Designing a minibinder for an Actinomycetes tail terminator

The target is the tail terminator from Actinomycetes, or possibly one domain of it: MTSWTSTTWPRGNCSVSSRAPRRATRNPKTPRTPQTPMSEPYVTFPDVEQLVVDLLKDRSELAGVVVDVAPPAGFDGSQRAVLVSRMGGAWAEDPRLDNPLVDLEVYGPSKAAAHTVSLVARSLVLQLRGVRYGGATVVDVVEEDGPRWLPDYRHASANRYVSTTRLVVRPA

The starting binder is: DLDDLITEEEAAELLRIVRRRDPGNYHRYRRIFRDYFYAYGFYVVIRARYRRGEASRSEYRRARRVYRQYYRRARRAKRKIRRL

Here is the predicted structure of the unmutated complex.
Amino acid sequence: MTSWTSTTWPRGNCSVSSRAPRRATRNPKTPRTPQTPMSEPYVTFPDVEQLVVDLLKDRSELAGVVVDVAPPAGFDGSQRAVLVSRMGGAWAEDPRLDNPLVDLEVYGPSKAAAHTVSLVARSLVLQLRGVRYGGATVVDVVEEDGPRWLPDYRHASANRYVSTTRLVVRPA
Amino acid sequence: DLDDLITEEEAAELLRIVRRRDPGNYHRYRRIFRDYFYAYGFYVVIRARYRRGEASRSEYRRARRVYRQYYRRARRAKRKIRRL
């Protein structure tokens, strides 16, 4: 099983040391006296990767396509698949909104097949605006970069399209 | 086209600059460099196959064309970051 979600860069001639691209300037949960009153509950945002998977995987437009956060067992890049990963994104100025930047990596048995699946997945992701998931709401969807052909050399025959979309999510 | 644009270490340094000076665009630049390294890796693999007679000329030219496209995007990003 490949470690798609744990690697920032491809391994090989071009490998880059895994450096977390996470924001380093989060407010530190610094040592302060543990006497915070119970005046407000903490906001818990949904798992955006699973949100996207769950809202896409059963769509008839993606019948026969694996939609998941990780590749299936025995994956060699030839299968029709939409792999979902969050590439960051932060709370906006409104602490009740999450702004995840979500990557879709789309594979298929040919360039044309992968492209077709990527266009279907793109359309379905753009339709998520206003959709509810476990009490949470996807309040906006903004495409950052549309589907582009980017083969994955780790699977020599793989045909892959990648795209990047920002969601805005309001928790329940 | 045969030459790389940046090393992994240089990309990491450029991203540290972005984190300090233009943090709102960090994920965009990270994606651009990640895409570049994928395209370079693919180009190197296909070029090796082509030199061994295991890939067609059209496969090699396509891999090179894809690499040049991502190369240009990464080069523009590198120049922008250096002006921050």
């Amino acid at each position: 099983m490949t470690s798609w979600t744990s690697t920032t860069w491809p391994r090989g001639n071009c490998s880059v040391s895994s450096r977390a691209p996470r924001r380093a300037t989060r407010n530190p949960k610094t040592p302060r006296t543990p006497q915070t009153p119970m005046s407000e509950p903490y906001v818990t945002f949904p798992d955006v990767e699973q949100l996207v998977v769950d809202l896409l995987k059963d769509r008839s437009e993606l019948a026969g396509v694996v939609v998941d956060v990780a590749p299936p067992a025995g994956f060699d890049g030839s299968q029709r698949a939409v792999l979902v990963s969050r590439m960051g994104g932060a709370w906006a100025e409104d602490p009740r909104l999450d702004n995840p930047l979500v990557d879709l990596e789309v594979y298929g048995p040919s360039k044309a097949a992968a492209h077709t699946v990527s266009l279907v997945a793109r359309s379905l992701v753009l339709q998520l605006r206003g959709v509810r998931y476990g009490g949470a709401t996807v309040v906006d969807v903004v495409e950052e970069d549309g589907p582009r052909w980017l083969p994955d050399y780790r699977h020599a025959s793989a045909n892959r399209y990648v795209s990047t979309t920002r969601l805005v999510v309001r928790p329940a | 086209d045969l030459d790389d644009l940046i090393t992994e270490e240089e990309a990491a340094e450029l991203l540290r600059i972005v984190r300090r000076r233009d943090p709102g665009n960090y994920h965009r630049y990270r994606r651009i460099f990640r895409d570049y390294f994928y395209a370079y890796g693919f180009y190197v693999v296909i070029r090796a196959r082509y030199r061994r007679g295991e890939a067609s000329r059209s496969e090699y030219r396509r891999a090179r064309r894809v690499y040049r496209q991502y190369y240009r995007r990464a080069r523009r990003a590198k120049r922008k970051i250096r002006r921050l």

All structures and changes in binding described here come from computation, and none has been measured.

1. What happens if the binder takes two replacements, arginine 30 to serine and phenylalanine 42 to alanine? In this second helix, Arg30 only grazes the target's Trp9 and Met87, while Phe42 rests against its Trp149 and Pro151. The pair is computed to be strongly unfavorable, and no reliable complex emerges. Losing a ring that covers hydrophobic surface is a plausible cause, though the serine may contribute. The starting binder remains the working design.

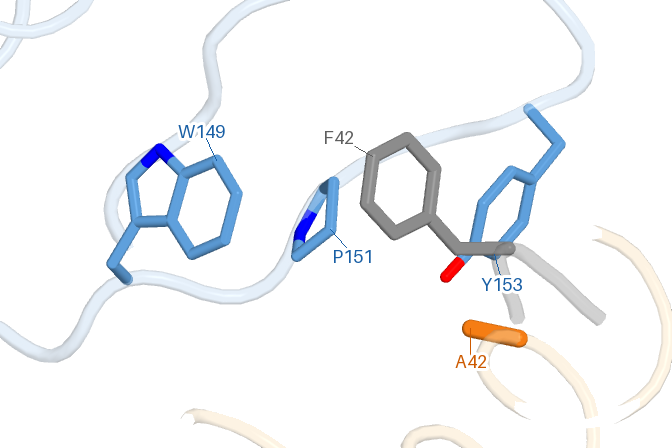
Phenylalanine 42 to alanine near the target's Trp149, Pro151 and Tyr153, with the old side chain gray, the new one orange and target residues blue. Throughout, dashed lines are the polar contacts of just the one model drawn; the text follows the consensus of the predictions, so the two can differ.

2. How does the binder fare with alanine 39 to leucine and arginine 73 to methionine? Ala39, in the second helix, brushes the target's Leu150. Arg73, in the third, forms a salt bridge with the target's Asp145, close to its like-charged Arg148. The computed effect is very unfavorable, and both replacements are dropped. With no dependable pose to inspect, crowding by the leucine cannot be told apart from loss of the salt bridge.

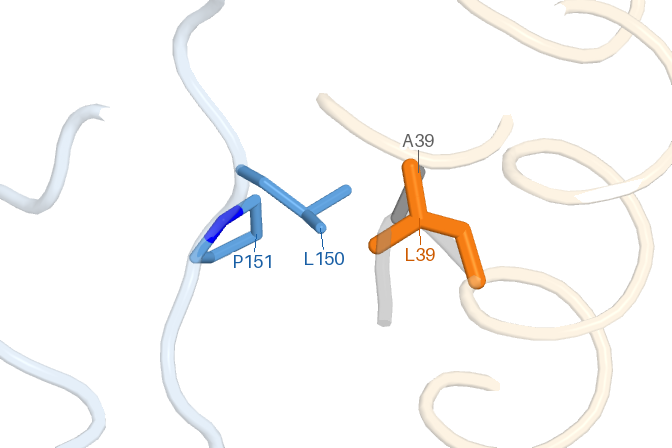
Alanine 39 to leucine, with the target's Leu150 and Pro151.

3. What about phenylalanine 33 to tyrosine together with phenylalanine 42 to leucine? The binder's Phe33, in the second helix, has no lasting contact with the target, whereas Phe42 lies on the target's Trp149 and Pro151. This too is computed to be highly unfavorable, leaving the binder's placement uncertain and the working design unchanged. Leucine is hydrophobic but lacks a flat face, so position 42 may need a ring, although the tyrosine could also be responsible.

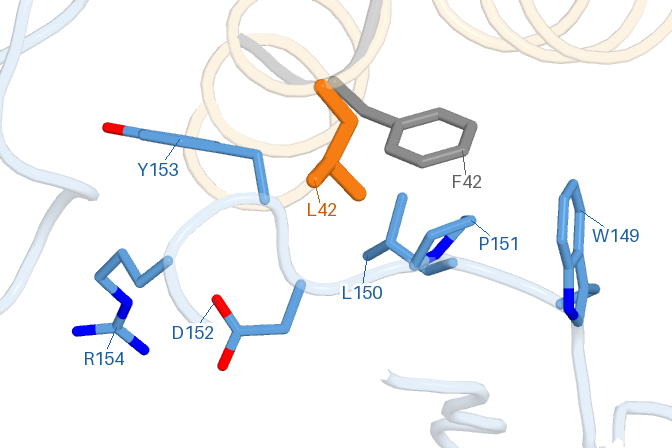
Phenylalanine 42 to leucine, overlaid on the earlier design's pose, with the target's Trp149 through Arg154.

4. What comes of tyrosine 26 to tryptophan and valine 66 to tyrosine? The binder's Tyr26, in the second helix, makes no consistent target contact, and Val66, in the third, sits against the target's Trp149. The outcome is computed to be sharply unfavorable, with no trustworthy pose, and the pair is set aside. Both replacements add bulk, and one possibility is that a ring is too large for the space valine fills.

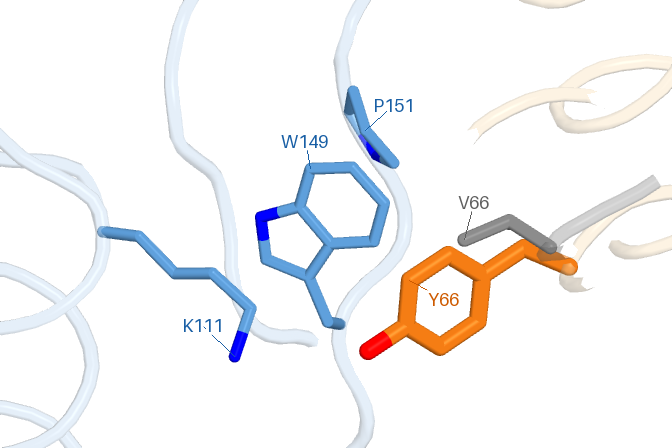
Valine 66 to tyrosine, with the target's Lys111, Trp149 and Pro151.

5. Where do phenylalanine 37 to glycine and valine 66 to arginine lead? The binder's Phe37, in the second helix, leans on the target's Trp9, and Val66 on its Trp149. The combination is computed to be strongly unfavorable and is not kept. No clear binding mode is found, so either could be the cause: glycine removes an aromatic contact and tends to weaken a helix, while arginine may be too long for position 66.

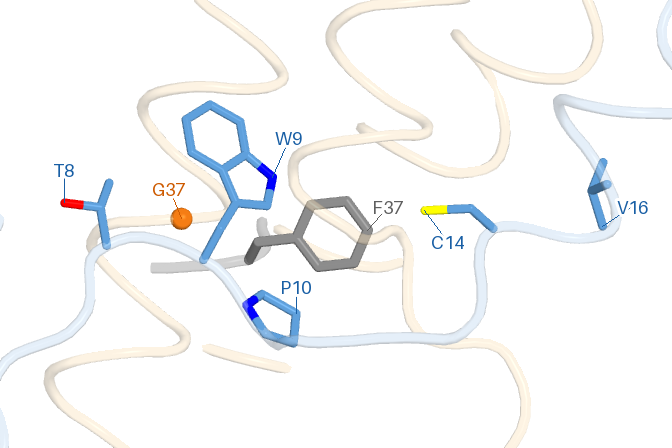
Phenylalanine 37 to glycine, with the target's Trp9, Pro10 and nearby residues.

6. What is the effect of histidine 27 to asparagine with valine 66 to asparagine? The binder's His27, in the second helix, lies against the target's Met87 and Gly88 and hydrogen-bonds to the Met87 backbone. Val66 touches the target's Trp149. This pair is computed to be favorable and enters the working design. The pose shifts, bringing Asn27 onto the target's Leu101, while Asn66 stays on Trp149. The binder's Arg30 takes over the backbone hydrogen bond, and its Arg34 gains contact with Met87. A smaller residue at 27 may let these neighbors settle in, and asparagine is compact enough for 66, but their contributions cannot be separated.

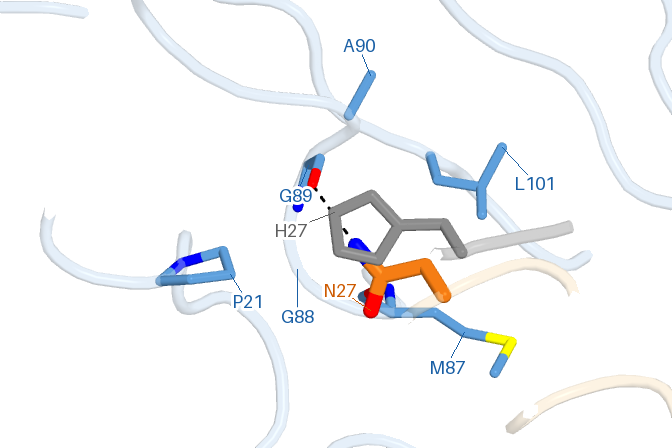
Histidine 27 to asparagine, with the target's Met87, Gly88 and Leu101.

7. How does the working design respond to arginine 28 to glutamate and phenylalanine 37 to leucine? Its Arg28, in the second helix, forms a salt bridge with the target's Glu144, near the target's Arg166, and its Phe37 rests on the target's Trp9. The change is computed to be very unfavorable and is discarded. In the altered pose, Glu28 has no stable partner. Leu37 touches the target's Trp4 and Trp9, but the binder's Phe33, which had come to lie on Trp9, loses that contact. Charge reversal near Glu144 and poorer aromatic packing are both plausible costs.

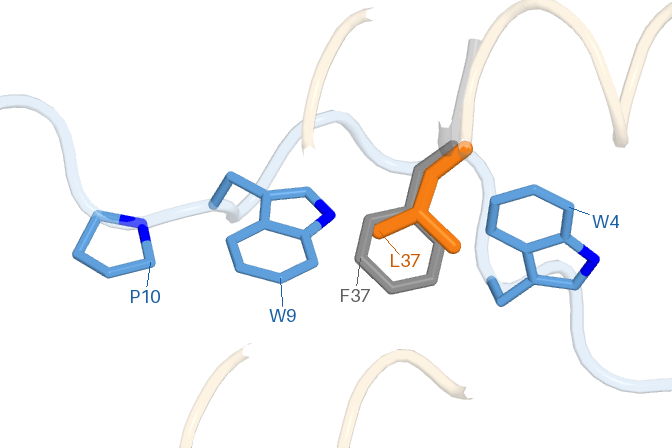
Phenylalanine 37 to leucine, with the target's Trp4, Trp9 and Pro10.

8. What follows from phenylalanine 42 to asparagine and tyrosine 70 to aspartate? The binder's Phe42 covers the target's Trp149 and Pro151. Its Tyr70, in the third helix, lies along the target's Arg148 and Leu150 and hydrogen-bonds to the Trp149 backbone. These replacements are computed to be highly unfavorable, yield no credible pose and are left behind. Both exchange a broad ring for a small polar group, which probably strips too much packing from this target loop.

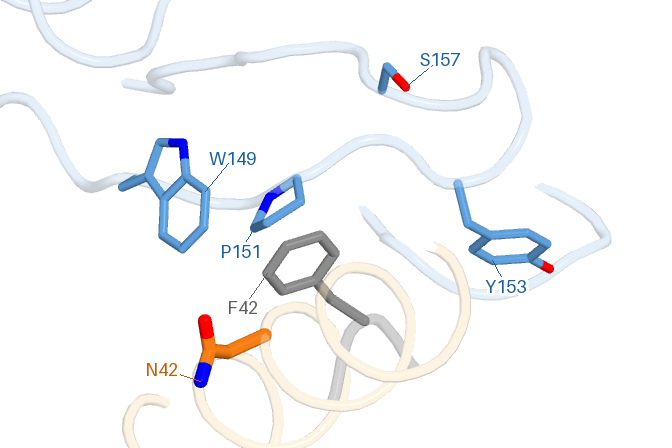
Phenylalanine 42 to asparagine, with the target's Trp149, Pro151, Tyr153 and Ser157.

9. And phenylalanine 33 to leucine, combined with arginine 49 to histidine? The binder's Phe33 now sits on the target's Trp9, while Arg49, farther along the same helix, just reaches the target's Ser157. The computed result is markedly unfavorable, so the working design stands. The complex is too uncertain to interpret. Losing the ring beside Trp9 is a reasonable guess at the cause, but the histidine is not ruled out.

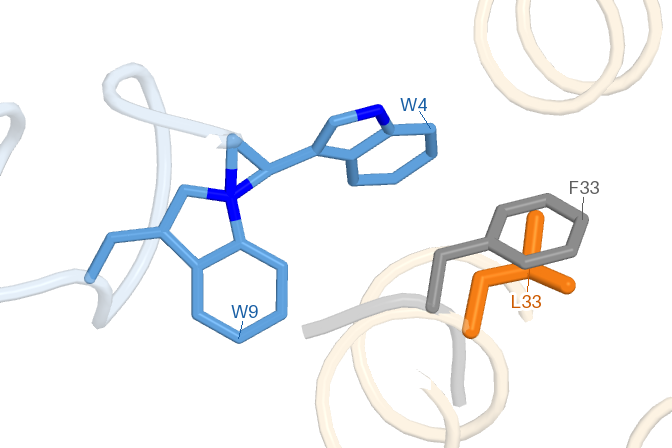
Phenylalanine 33 to leucine, with the target's Trp4 and Trp9.

10. What do arginine 31 to isoleucine and phenylalanine 42 to tyrosine do? The binder's Arg31, in the second helix, contacts the target's Met87, Asp145 and Thr164, forming a salt bridge with Asp145 near the target's positive Arg148. Phe42 meets the target's Trp149 and Pro151. Together they are computed to be favorable, and both are carried forward. As the pose adjusts, Ile31 settles against the target's Glu144 and Thr164, and Tyr42 against its Pro151 and Tyr153. The binder's Arg30 gains packing on the target's Met87, Arg34 a hydrogen bond to Thr164, and Asp35 packing on Arg148. The binder's Arg28 loses its salt bridge, and its Tyr38 leaves the target's Tyr153. Isoleucine may fit these target strands while easing repulsion from Arg148, and tyrosine keeps the ring that the other replacements at 42 lacked. Either or both could account for the gain.

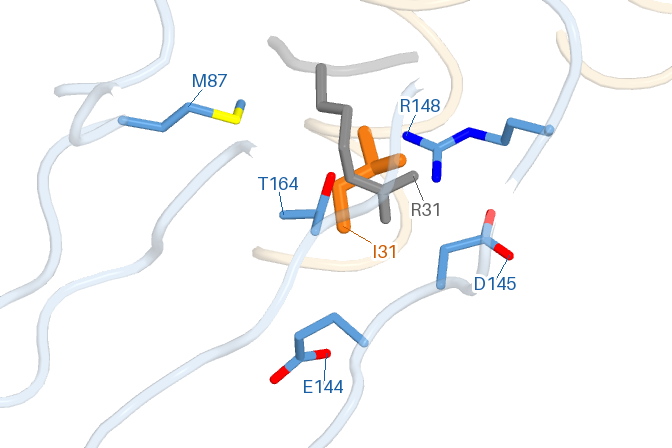
Arginine 31 to isoleucine, with the target's Met87, Glu144, Asp145, Arg148 and Thr164.

11. What is the consequence of arginine 34 to tyrosine and alanine 39 to threonine? The binder's Arg34, in the second helix, packs against the target's Met87, forms a salt bridge with Asp103 and hydrogen-bonds to Thr164, with the like-charged Arg148 nearby. Ala39 skims the target's Leu150. The pair is computed to be strongly unfavorable, gives no convincing complex and is not adopted. Tyrosine cannot supply the salt bridge, which may explain the loss. This is also another setback involving a larger residue at 39, so space there may be tight.

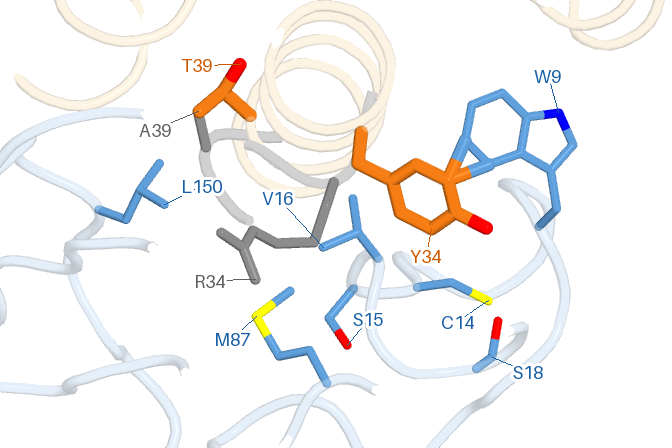
Arginine 34 to tyrosine and alanine 39 to threonine, with target residues including Trp9, Met87 and Leu150.

12. How do tyrosine 38 to glutamate and glycine 41 to lysine play out? In the binder's second helix, Tyr38 contacts the target's Trp4, Leu150 and Arg160 and hydrogen-bonds to its Glu105. Gly41 lies at the fringe of the target's Trp4 and Tyr153. The replacements are computed to be favorable and join the working design. Glu38 keeps the Leu150 contact and forms a salt bridge with Arg160, while Lys41 lies against Tyr153. With the pose shifted, the binder's Ile31 reaches the target's Leu101 and Tyr42 reaches Ala156, although Arg34 loses its hydrogen bond to Thr164 and Asp35 its packing on Arg148. The gain may come from the new charge pair, from lysine's long chain covering a ring, or from a steadier helix without glycine.

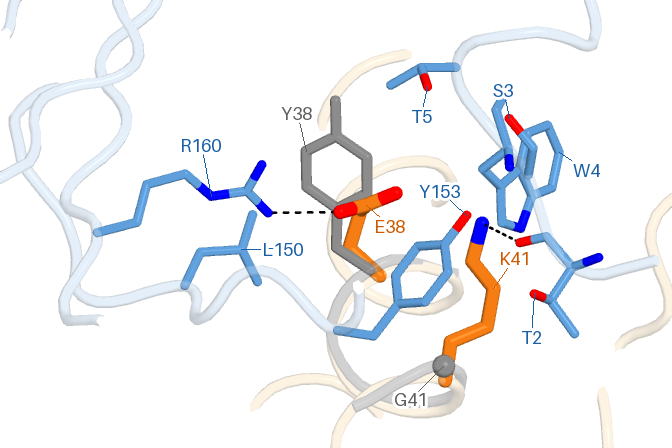
Tyrosine 38 to glutamate and glycine 41 to lysine, with target residues including Trp4, Leu150, Tyr153 and Arg160.

13. What results from arginine 30 to lysine and arginine 73 to histidine? The binder's Arg30 rests on the target's Met87 and hydrogen-bonds to its backbone, and Arg73 pairs with the target's Asp145, near Arg148. The effect is computed to be roughly neutral, and the working design keeps both arginines. Despite a shift in pose, Lys30 preserves the interactions with Met87, while His73 makes no persistent contact. The salt bridge at 73 therefore seems dispensable here, perhaps because repulsion from Arg148 offsets it. That casts more suspicion on the leucine at 39 in trial 2.

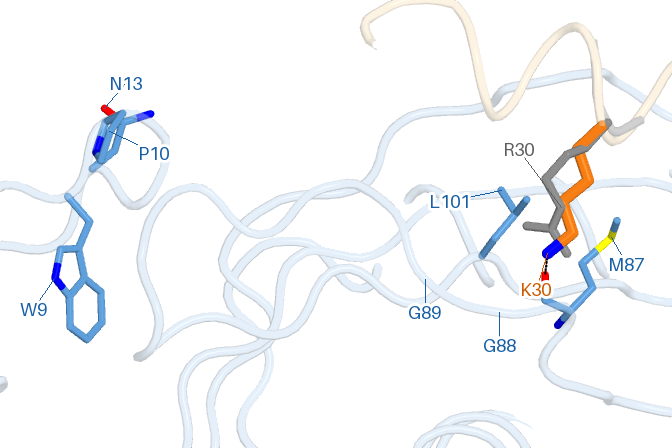
Arginine 30 to lysine, with target residues including Met87, Gly88 and Leu101.

14. What happens in the binder's first helix with leucine 15 to isoleucine and arginine 19 to tryptophan? Leu15 touches the target's Trp9 and Pro10, while Arg19 grazes its Gly12 and Asn13. Binding is computed to be essentially unchanged, and neither replacement is retained. Ile15 has no regular contact, and Trp19 only brushes the target's Ala90. This edge of the interface probably contributes little, unless the two effects cancel.

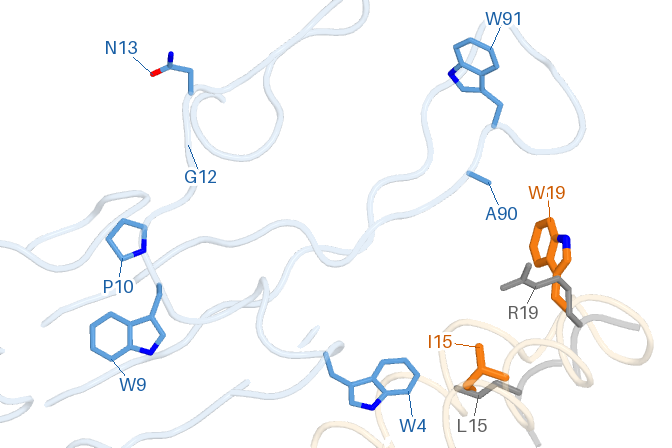
Leucine 15 to isoleucine and arginine 19 to tryptophan, with target residues including Trp9, Pro10, Gly12, Asn13 and Ala90.

15. What of isoleucine 31 to glutamine, paired with phenylalanine 37 to leucine? The binder's Ile31 sits against the target's Leu101, Glu144 and Thr164, and Phe37 against its Trp9. This combination is computed to be sharply unfavorable and is dropped. The pose moves, Gln31 makes only glancing contact with the target's Asp103, Arg148 and Thr164, and Leu37 has no steady partner. The binder's Arg30 also loses its packing on the target's Met87, and Arg34 its salt bridge with Asp103. A flexible polar residue may seat the helix less well than isoleucine, but leucine at 37 also featured in trial 7 and could explain much of the loss.

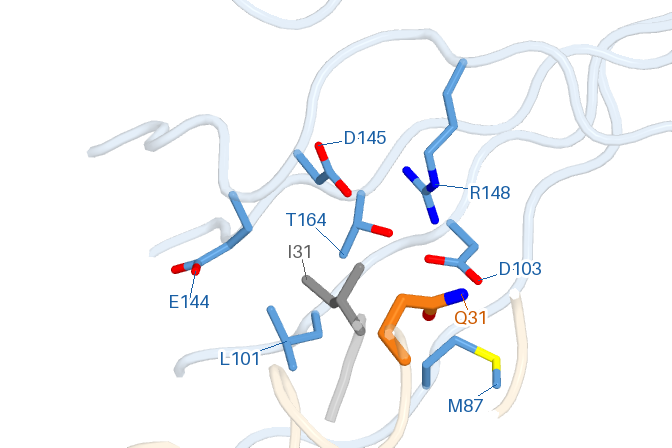
Isoleucine 31 to glutamine, with target residues including Leu101, Asp103, Glu144, Arg148 and Thr164.

The best design overall comes from trial 12 and carries Asn27, Ile31, Glu38, Lys41, Tyr42 and Asn66. Its interface is predicted with confidence, and its computed binding is far more favorable than that of the starting binder.

Its sequence is: DLDDLITEEEAAELLRIVRRRDPGNYNRYRIIFRDYFEAYKYYVVIRARYRRGEASRSEYRRARRNYRQYYRRARRAKRKIRRL

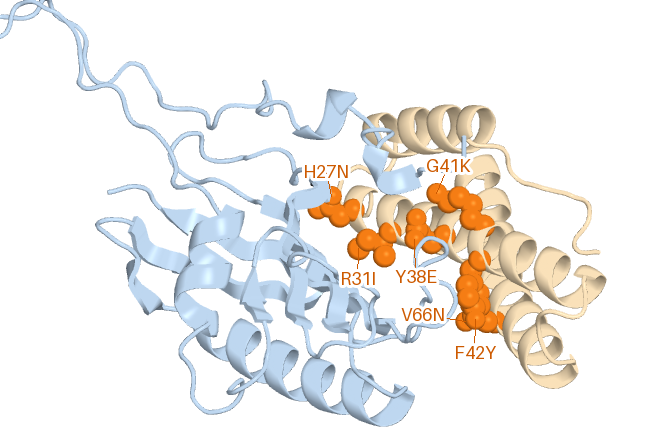
The final complex, with the target pale blue, the binder pale orange and the side chains that differ from the start as orange spheres.

What does this target want from a binder? Because the replacements came in pairs, each preference is an inference, but the predictions favor an interface carried mainly by the second helix. Facing the target's strands, they favor a small residue at binder position 27 against Leu101, a branched hydrophobic one at 31 against Leu101, Glu144 and Thr164, a long positive one at 30 to reach the Met87 backbone, and arginine at 34 to pair with Asp103. The target's Trp9 appears best served by phenylalanines at 33 and 37.

Along the target's loop from Arg148 to Ala156, the predictions favor an aromatic ring at binder position 42, lysine at 41 against Tyr153, and acidic residues at 35 and 38, paired with Arg148 and the nearby Arg160. The third helix supports this with a compact residue at 66 and tyrosine at 70, both beside the target's Trp149. Binder positions 15, 19 and 73 seem more forgiving. The predictions argue against giving up the rings at 37, 42 or 70, putting leucine or tyrosine at 33, enlarging 39, placing a bulky residue at 66, or removing the positive charge at 34.